The target is an orphan protein from Gammaproteobacteria, or possibly one domain of it.

Target sequence: MIFKDKCIKLGLPEPQSYHNQANYVKYLLLQGLTFNTRKARFVGIHNLHSLISKLKRKGLPIETRHGAVWCPFTNTTPPQAVDIISMTPENLAEYQSKKSREEN

Starting minibinder: NSRPARYLLRLLDAMKRGGVKVDTYEPDDIAEMFLNFVRGELGVNLSEREERRYRRFVEAFGRYYQRYADLFGYDARRVARAFIRTQ

Predicted starting complex, target first:
Amino acid sequence: MIFKDKCIKLGLPEPQSYHNQANYVKYLLLQGLTFNTRKARFVGIHNLHSLISKLKRKGLPIETRHGAVWCPFTNTTPPQAVDIISMTPENLAEYQSKKSREEN
Amino acid sequence: NSRPARYLLRLLDAMKRGGVKVDTYEPDDIAEMFLNFVRGELGVNLSEREERRYRRFVEAFGRYYQRYADLFGYDARRVARAFIRTQ
């Protein structure tokens, strides 16, 4: 279950009725957004590591790094590192050109 | 049109409104989004047999899209209507 109101609070796109967690995370990455474990937990996604693995197996070129990030629960930046994911602009453009043309 | 065909067209309309492009998803992903949409948004309960049948239908659409979408200028609704006519 994804908490729509919390996605909006974080400035993330609103999850659609057809999104499961993996497809929502994919949607965020395709928009050029970064994501991380603390934001994921805040919006109700508690298994981001598993979702990343699933998406990578399906060919999504996800970059993963480990680092300290702002925590939306506490409005602080705890020192404990978490997973941070994104797609590089180059990999994003290549992925989208292989998979789509602009819809008319 | 059959029930799953009508639901597919509604899903594609919702995806277009949400800026979610069909061609960035694999057929099995489209099928999962379809089932979530039918159960959640449309509030339709599906039997296990109906779920399997609908999944096969939407996965077939996804493969049809991959093969023929360029002929329709990647207009997902037009591709779906053409696909439905083949069924």

Every structure and outcome here reflects a computed prediction of the interface, not a laboratory measurement.

Q: What does A14H, in the binder's first helix, do to the starting design?

A: It is predicted to be neutral. Ala14 only grazes the target's Tyr18, and the larger histidine does no more. The binder's Asp23 loses a hydrogen bond to the target's Arg101 backbone at no evident cost. The starting design remains the incumbent.

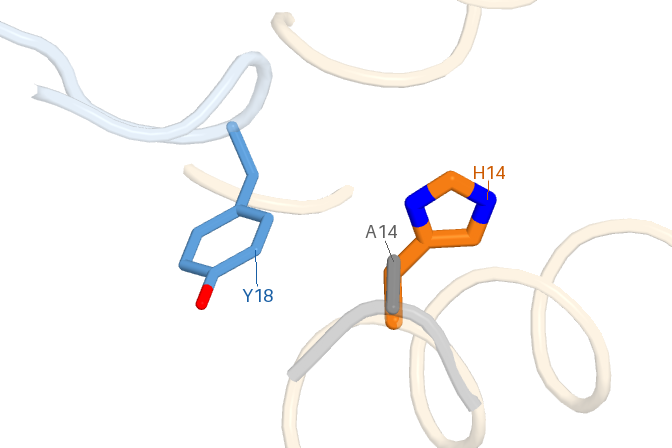
A14H beside Tyr18, with the old side chain in gray, the new one in orange and the target in blue. In every panel, a dashed line is a polar contact in that particular model; the text goes by what most predictions agree on, which may be fewer bonds.

Q: How about two tyrosines, M15Y/D29Y, in the first and second helices?

A: This mutant is predicted to impair binding severely and is dropped. Met15 rests against the target's Tyr18, and Asp29 forms salt bridges with its Lys26 and Lys58. The mutant cannot be placed reliably, so lost charge and added bulk are both plausible causes.

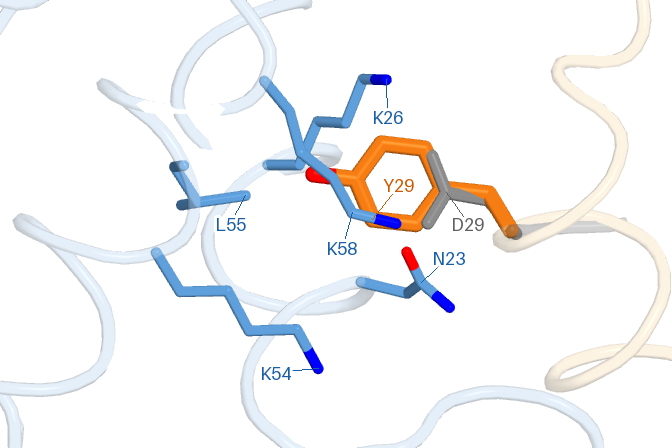
D29Y overlaid on the earlier design's pose, near target residues Asn23, Lys26 and Lys58.

Q: What follows from D23N/E26K, in the loop between those helices?

A: The pair is predicted to be deleterious, and the incumbent stays. Asp23 hydrogen-bonds to the target backbone at Ser100 and Arg101, while Glu26 pairs with the target's Lys99. No dependable pose emerges for the mutant. A lysine facing Lys99 could be repelled, although neither mutation is tested alone.

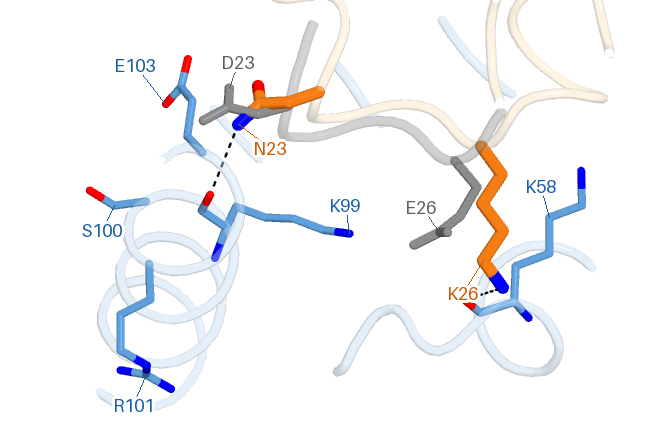
D23N/E26K with target residues Lys58, Lys99, Ser100 and Arg101.

Q: In the same loop, what does T24D do?

A: It is predicted to improve binding, and this mutant becomes the incumbent. The Thr24 backbone hydrogen-bonds to the target's Lys26 and Tyr95. Asp24 keeps the first bond and now lies against the target's Leu30. The binder's Tyr25 gains a hydrogen bond to the target's Asn23 backbone, while Asp23 loses its bond to Arg101. The loop may simply sit more comfortably.

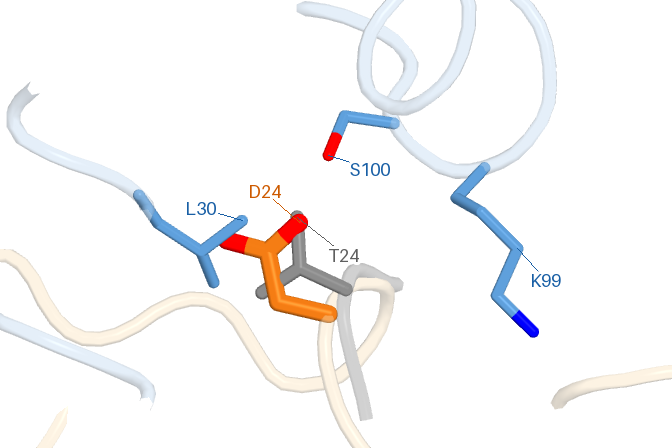
T24D with target residues Leu30, Lys99 and Ser100.

Q: With Asp24 in place, how does D29G fare in the second helix?

A: Binding is predicted to be impaired, so Asp29 stays. Its salt bridge to the target's Lys58 gives way to a faint contact between glycine and the target's Asn23. A new backbone hydrogen bond from Asp24 to the target's Lys99 apparently cannot compensate. Glycine may also loosen the helix.

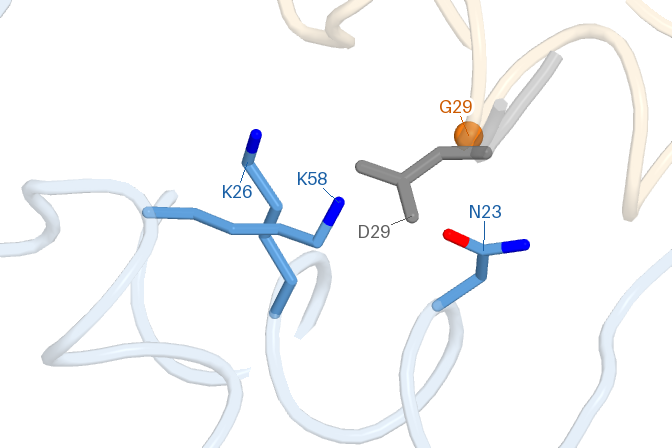
D29G with target residues Asn23, Lys26 and Lys58.

Q: And D29N, at the same position?

A: It is predicted to be strongly deleterious and is discarded. Where Asp29 pairs with the target's Lys58, the mutant has no trustworthy pose. Asparagine keeps roughly the shape of aspartate without the charge, which suggests that charge matters here. The contacts do not explain why it fares worse than glycine.

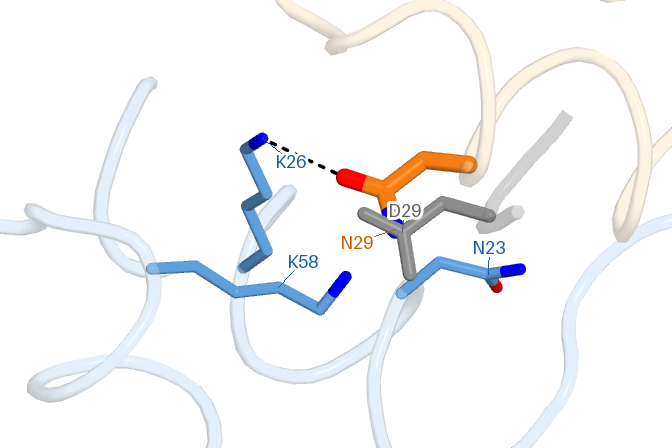
D29N with target residues Asn23, Lys26 and Lys58.

Q: What happens with G19I/Y25Q, both in the loop after the first helix?

A: The mutations are predicted to impair binding greatly, and neither is kept. Gly19 brushes the target's Tyr27, while Tyr25 lies against its Asn23 and Lys26. The mutant's placement is uncertain. Losing the aromatic surface could be responsible, as could replacing a flexible glycine with a branched residue.

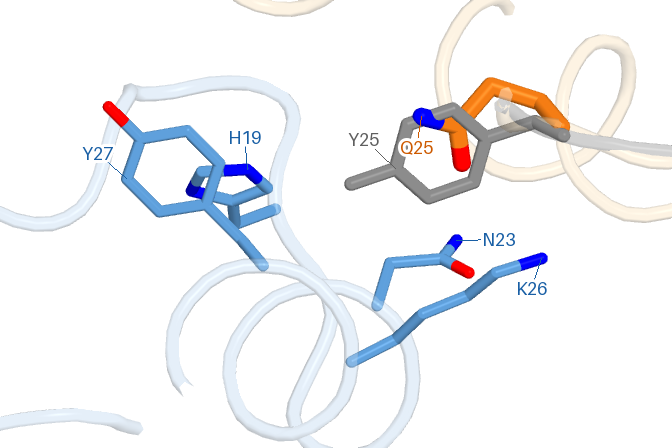
Y25Q overlaid on the earlier design's pose, near target residues Asn23, Lys26 and Tyr27.

Q: What comes of shortening an acid in the second helix, E32D?

A: This is predicted to be beneficial, and Asp32 joins the incumbent. Glu32 makes only glancing contact with the target's Asn20, and aspartate adds an equally light touch on its Asn23. So small a difference does not really explain the gain.

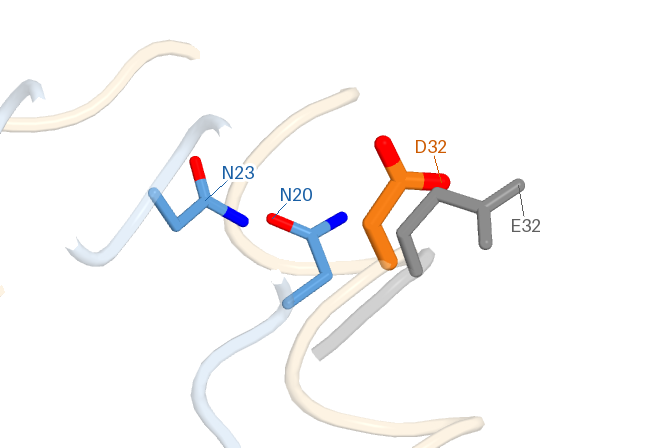
E32D with target residues Asn20 and Asn23.

Q: How does D24V/D32Q, spanning the loop and second helix, compare?

A: It is predicted to be highly deleterious, so both aspartates stay. Val24 preserves the backbone bond to the target's Lys26 and the contact with its Leu30, and also reaches its Lys99. Gln32 skims only the target's Asn20. Elsewhere, the binder's Asp29 loses its intermittent salt bridge to Lys26. Removing two acids near a lysine-rich surface may weaken attraction, but the blame cannot be divided.

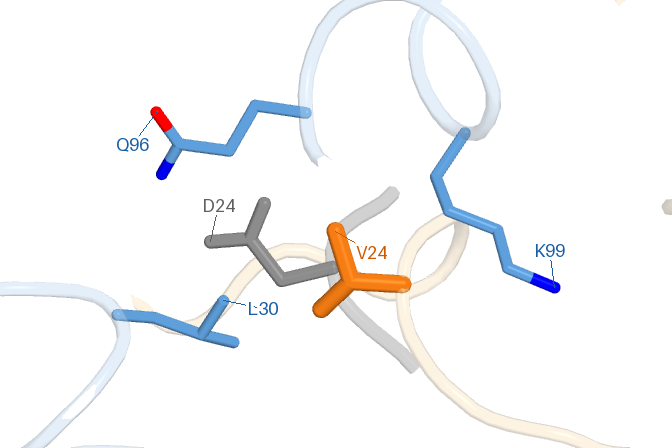
D24V with target residues Leu30, Gln96 and Lys99.

Q: What about V20M/D70T, in the loop and third helix?

A: Together they are predicted to impair binding, and the incumbent stands. Met20 keeps valine's contacts with the target's Tyr18 and Tyr27 and adds its His19. Thr70 meets the target's Asn104, where Asp70 has no lasting partner. However, the binder's Tyr25 stops packing against the target's Asn23, so the added contacts may come at the expense of the loop's fit.

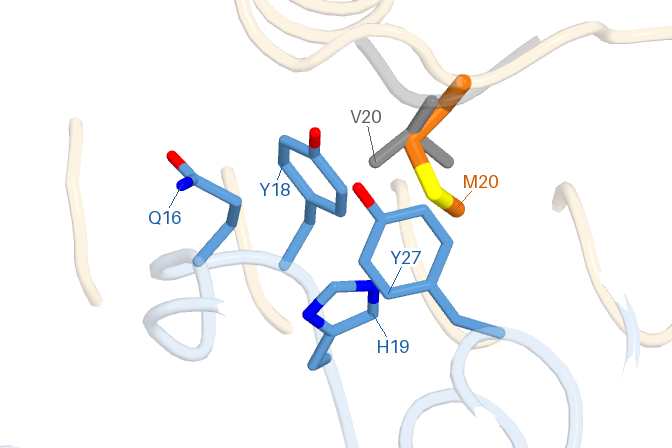
V20M with target residues Tyr18, His19 and Tyr27.

Q: Where does F37W/D70P, in the second and third helices, land?

A: The predicted effect is neutral, and the pair is not adopted. Like Phe37, Trp37 leans on the target's Tyr18, and it also contacts and hydrogen-bonds to its Ser17. Meanwhile the binder's Glu41 loses its own bond to Ser17, and its Asn36 leaves Tyr18, perhaps an even trade. Neither residue at position 70 steadily engages the target.

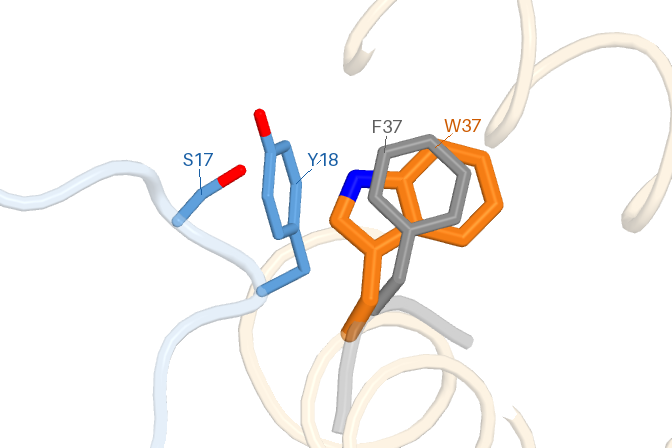
F37W with target residues Ser17 and Tyr18.

Q: What is the effect of M15L/D23P, in the first helix and the loop?

A: This mutant is predicted to improve binding greatly and takes over as incumbent. Leu15 retains methionine's contact with the target's Tyr18. Asp23 by now hardly reaches the target's Lys99, whereas Pro23 settles against its Ser100, and the binder's Tyr25 gains contact with the target's Leu30. Proline may hold the loop in a useful shape, though leucine could share the credit.

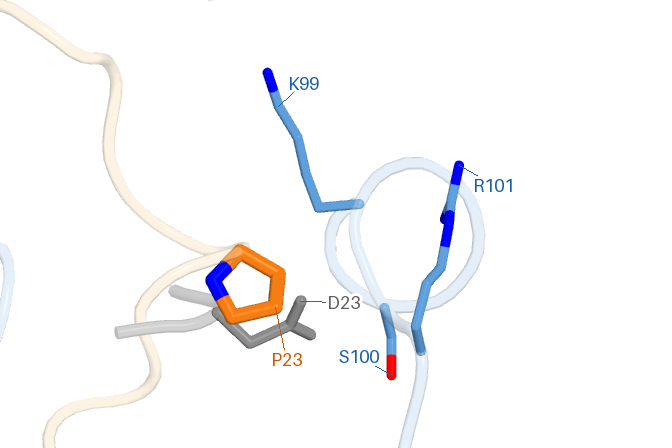
D23P with target residues Lys99, Ser100 and Arg101.

Q: How does K21R/D29E, in the loop and second helix, turn out?

A: It is predicted to be beneficial, and both mutations carry forward. Lys21 scarcely meets the target's Glu102, while Arg21 rests on its Gln96. Asp29 pairs with the target's Lys58, while Glu29 lies along both Lys26 and Lys58 and pairs with Lys26. The binder's Pro23, Asp24 and Tyr74 also gain contacts with the target's Lys99, Tyr95 and Arg101, respectively. A longer acid may suit the two lysines, but its contribution is not isolated.

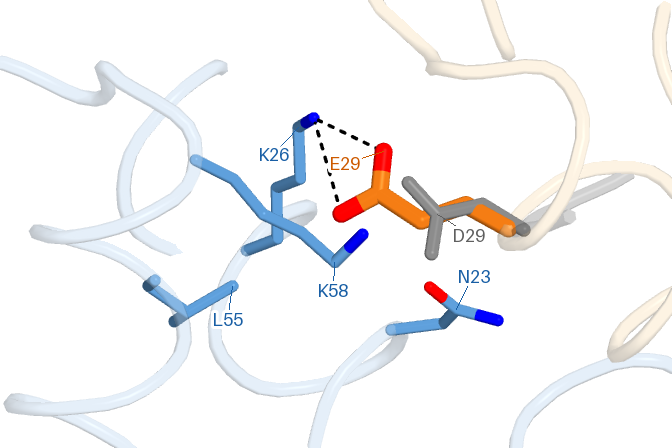
D29E with target residues Asn23, Lys26, Leu55 and Lys58.

Q: What of M33R/Y74F, in the second helix and a later loop?

A: A large impairment of binding is predicted, and the mutant is set aside. Met33 nestles against the target's Tyr18 and Asn23. Tyr74 contacts the target's Ser100 and Arg101, hydrogen-bonding to the latter's backbone. Without a reliable mutant pose, we can only suspect the charge introduced at a packing position, the missing hydroxyl, or both.

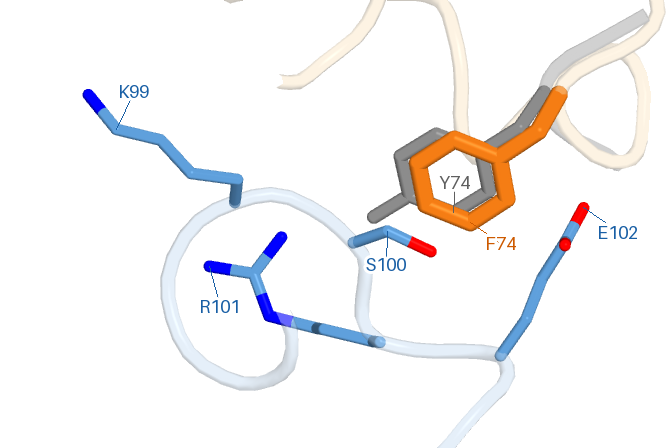
Y74F overlaid on the earlier design's pose, near target residues Lys99, Ser100 and Arg101.

Q: What does N36D bring to the second helix?

A: It is predicted to leave binding about the same, so Asn36 remains. Both side chains lie against the target's Tyr18, although the binder's Glu41 stops packing against the target's Ser17. Shape probably counts for more than charge here.

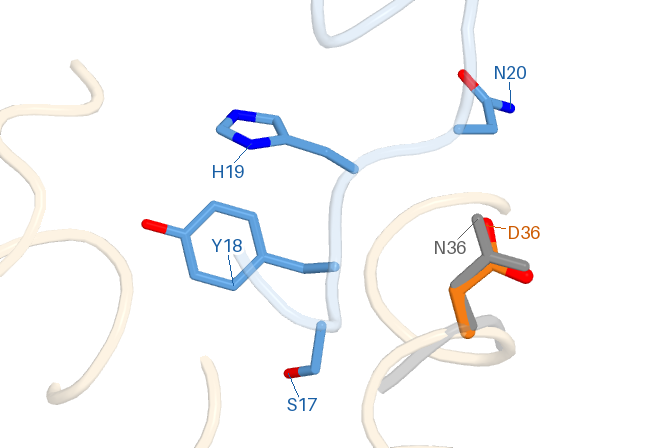
N36D with target residues Ser17, Tyr18, His19 and Asn20.

Q: How does D24L/P27A fare, in the loop and at the start of the second helix?

A: The pair is predicted to be neutral, leaving the incumbent in place. Leu24 keeps aspartate's backbone bonds to the target's Lys26 and Tyr95 and its packing with Leu30, Tyr95 and Gln96. It trades a hydrogen bond to Gln96 for contact with the target's Lys99, and the binder's Arg21 slips off Gln96. Neither Pro27 nor Ala27 has a steady target partner.

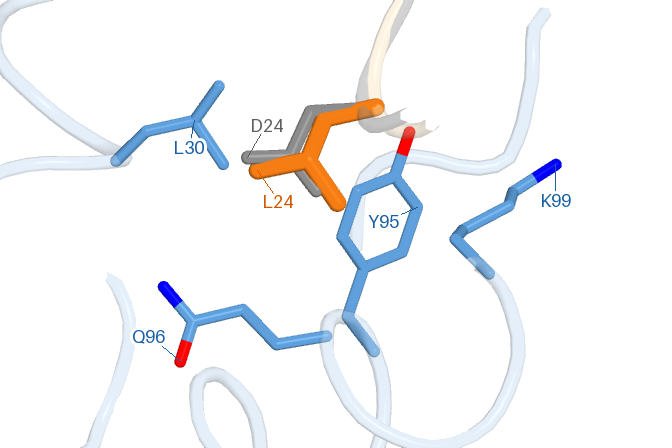
D24L with target residues Leu30, Tyr95, Gln96 and Lys99.

Q: What happens with E26Q/E29N, in the same stretch of the binder?

A: It is predicted to be severely deleterious, and both glutamates stay. Glu26 forms a salt bridge with the target's Lys99, and Glu29 with its Lys26. The mutant yields no convincing pose, and neutral amides cannot make such bridges. This agrees with D29N, but leaves the separate cost of E26Q unknown.

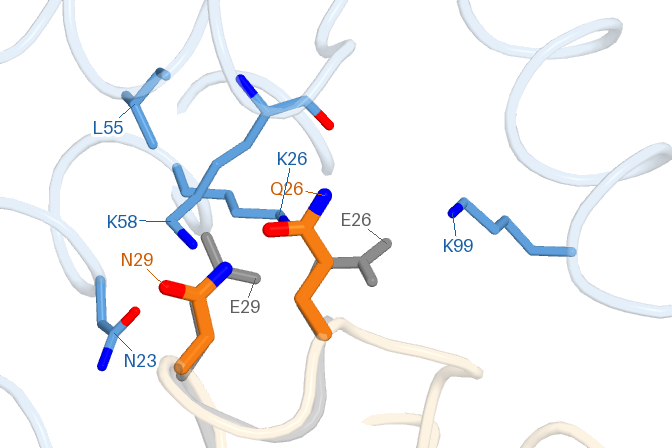
E26Q/E29N overlaid on the earlier design's pose, near target residues Lys26, Lys58 and Lys99.

Q: What does the loop mutation D24L do on its own?

A: Predicted binding is essentially unchanged, and Asp24 is retained. Leucine again preserves the backbone bonds and exchanges the hydrogen bond to the target's Gln96 for contact with its Lys99. The binder's Arg21, Pro23 and Tyr74 lose interactions with the target's Gln96, Lys99 and Arg101, respectively. In this background, position 24 appears not to need a charge.

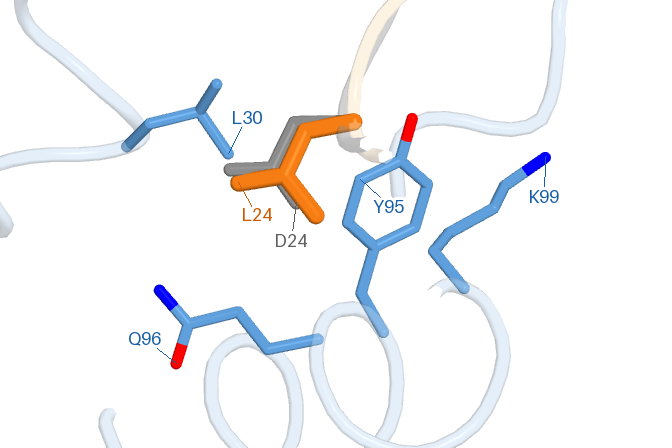
D24L alone, with target residues Leu30, Tyr95, Gln96 and Lys99.

The best design overall carries M15L/K21R/D23P/T24D/D29E/E32D. It is predicted to bind far better than the start, with a confidently modelled interface.

Final sequence: NSRPARYLLRLLDALKRGGVRVPDYEPDEIADMFLNFVRGELGVNLSEREERRYRRFVEAFGRYYQRYADLFGYDARRVARAFIRTQ

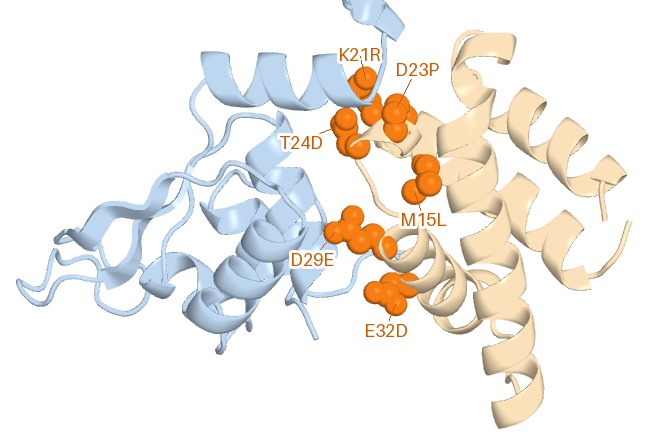
The final complex, with the target in pale blue, the binder in pale orange and the side chains that differ from the start as orange spheres.

So what does this target want from a binder? Most clearly, the predictions favor an acid at binder position 29, facing the target's Lys26 and Lys58. Every mutant that removes this charge fares worse, and the best design uses glutamate. The binder's Glu26 and Asp28 add salt bridges to the target's Lys99 and Lys58, and at position 32 aspartate is preferred to glutamate.

Around the target's Tyr18, the favored design offers a mostly hydrophobic surface made of Leu11, Ala14, Leu15, Val20, Met33, Asn36 and Phe37. Histidine at 14, aspartate at 36 and, in a paired mutant, tryptophan at 37 are tolerated without predicted gain.

In the binder's loops, the predictions favor Pro23 against the target's Lys99 and Ser100, Tyr25 against its Lys26 and Leu30, Arg21 against its Gln96, and Tyr74 at its Arg101, although the evidence for each comes from paired mutations. Position 24 contributes backbone hydrogen bonds and packing, with aspartate and leucine serving about equally.

The main thing to avoid is neutralizing position 29. Paired mutants also counsel caution over a positive charge at 26 or 33, bulkier residues at 15, 19 or 20, and replacing the tyrosines at 25 or 74.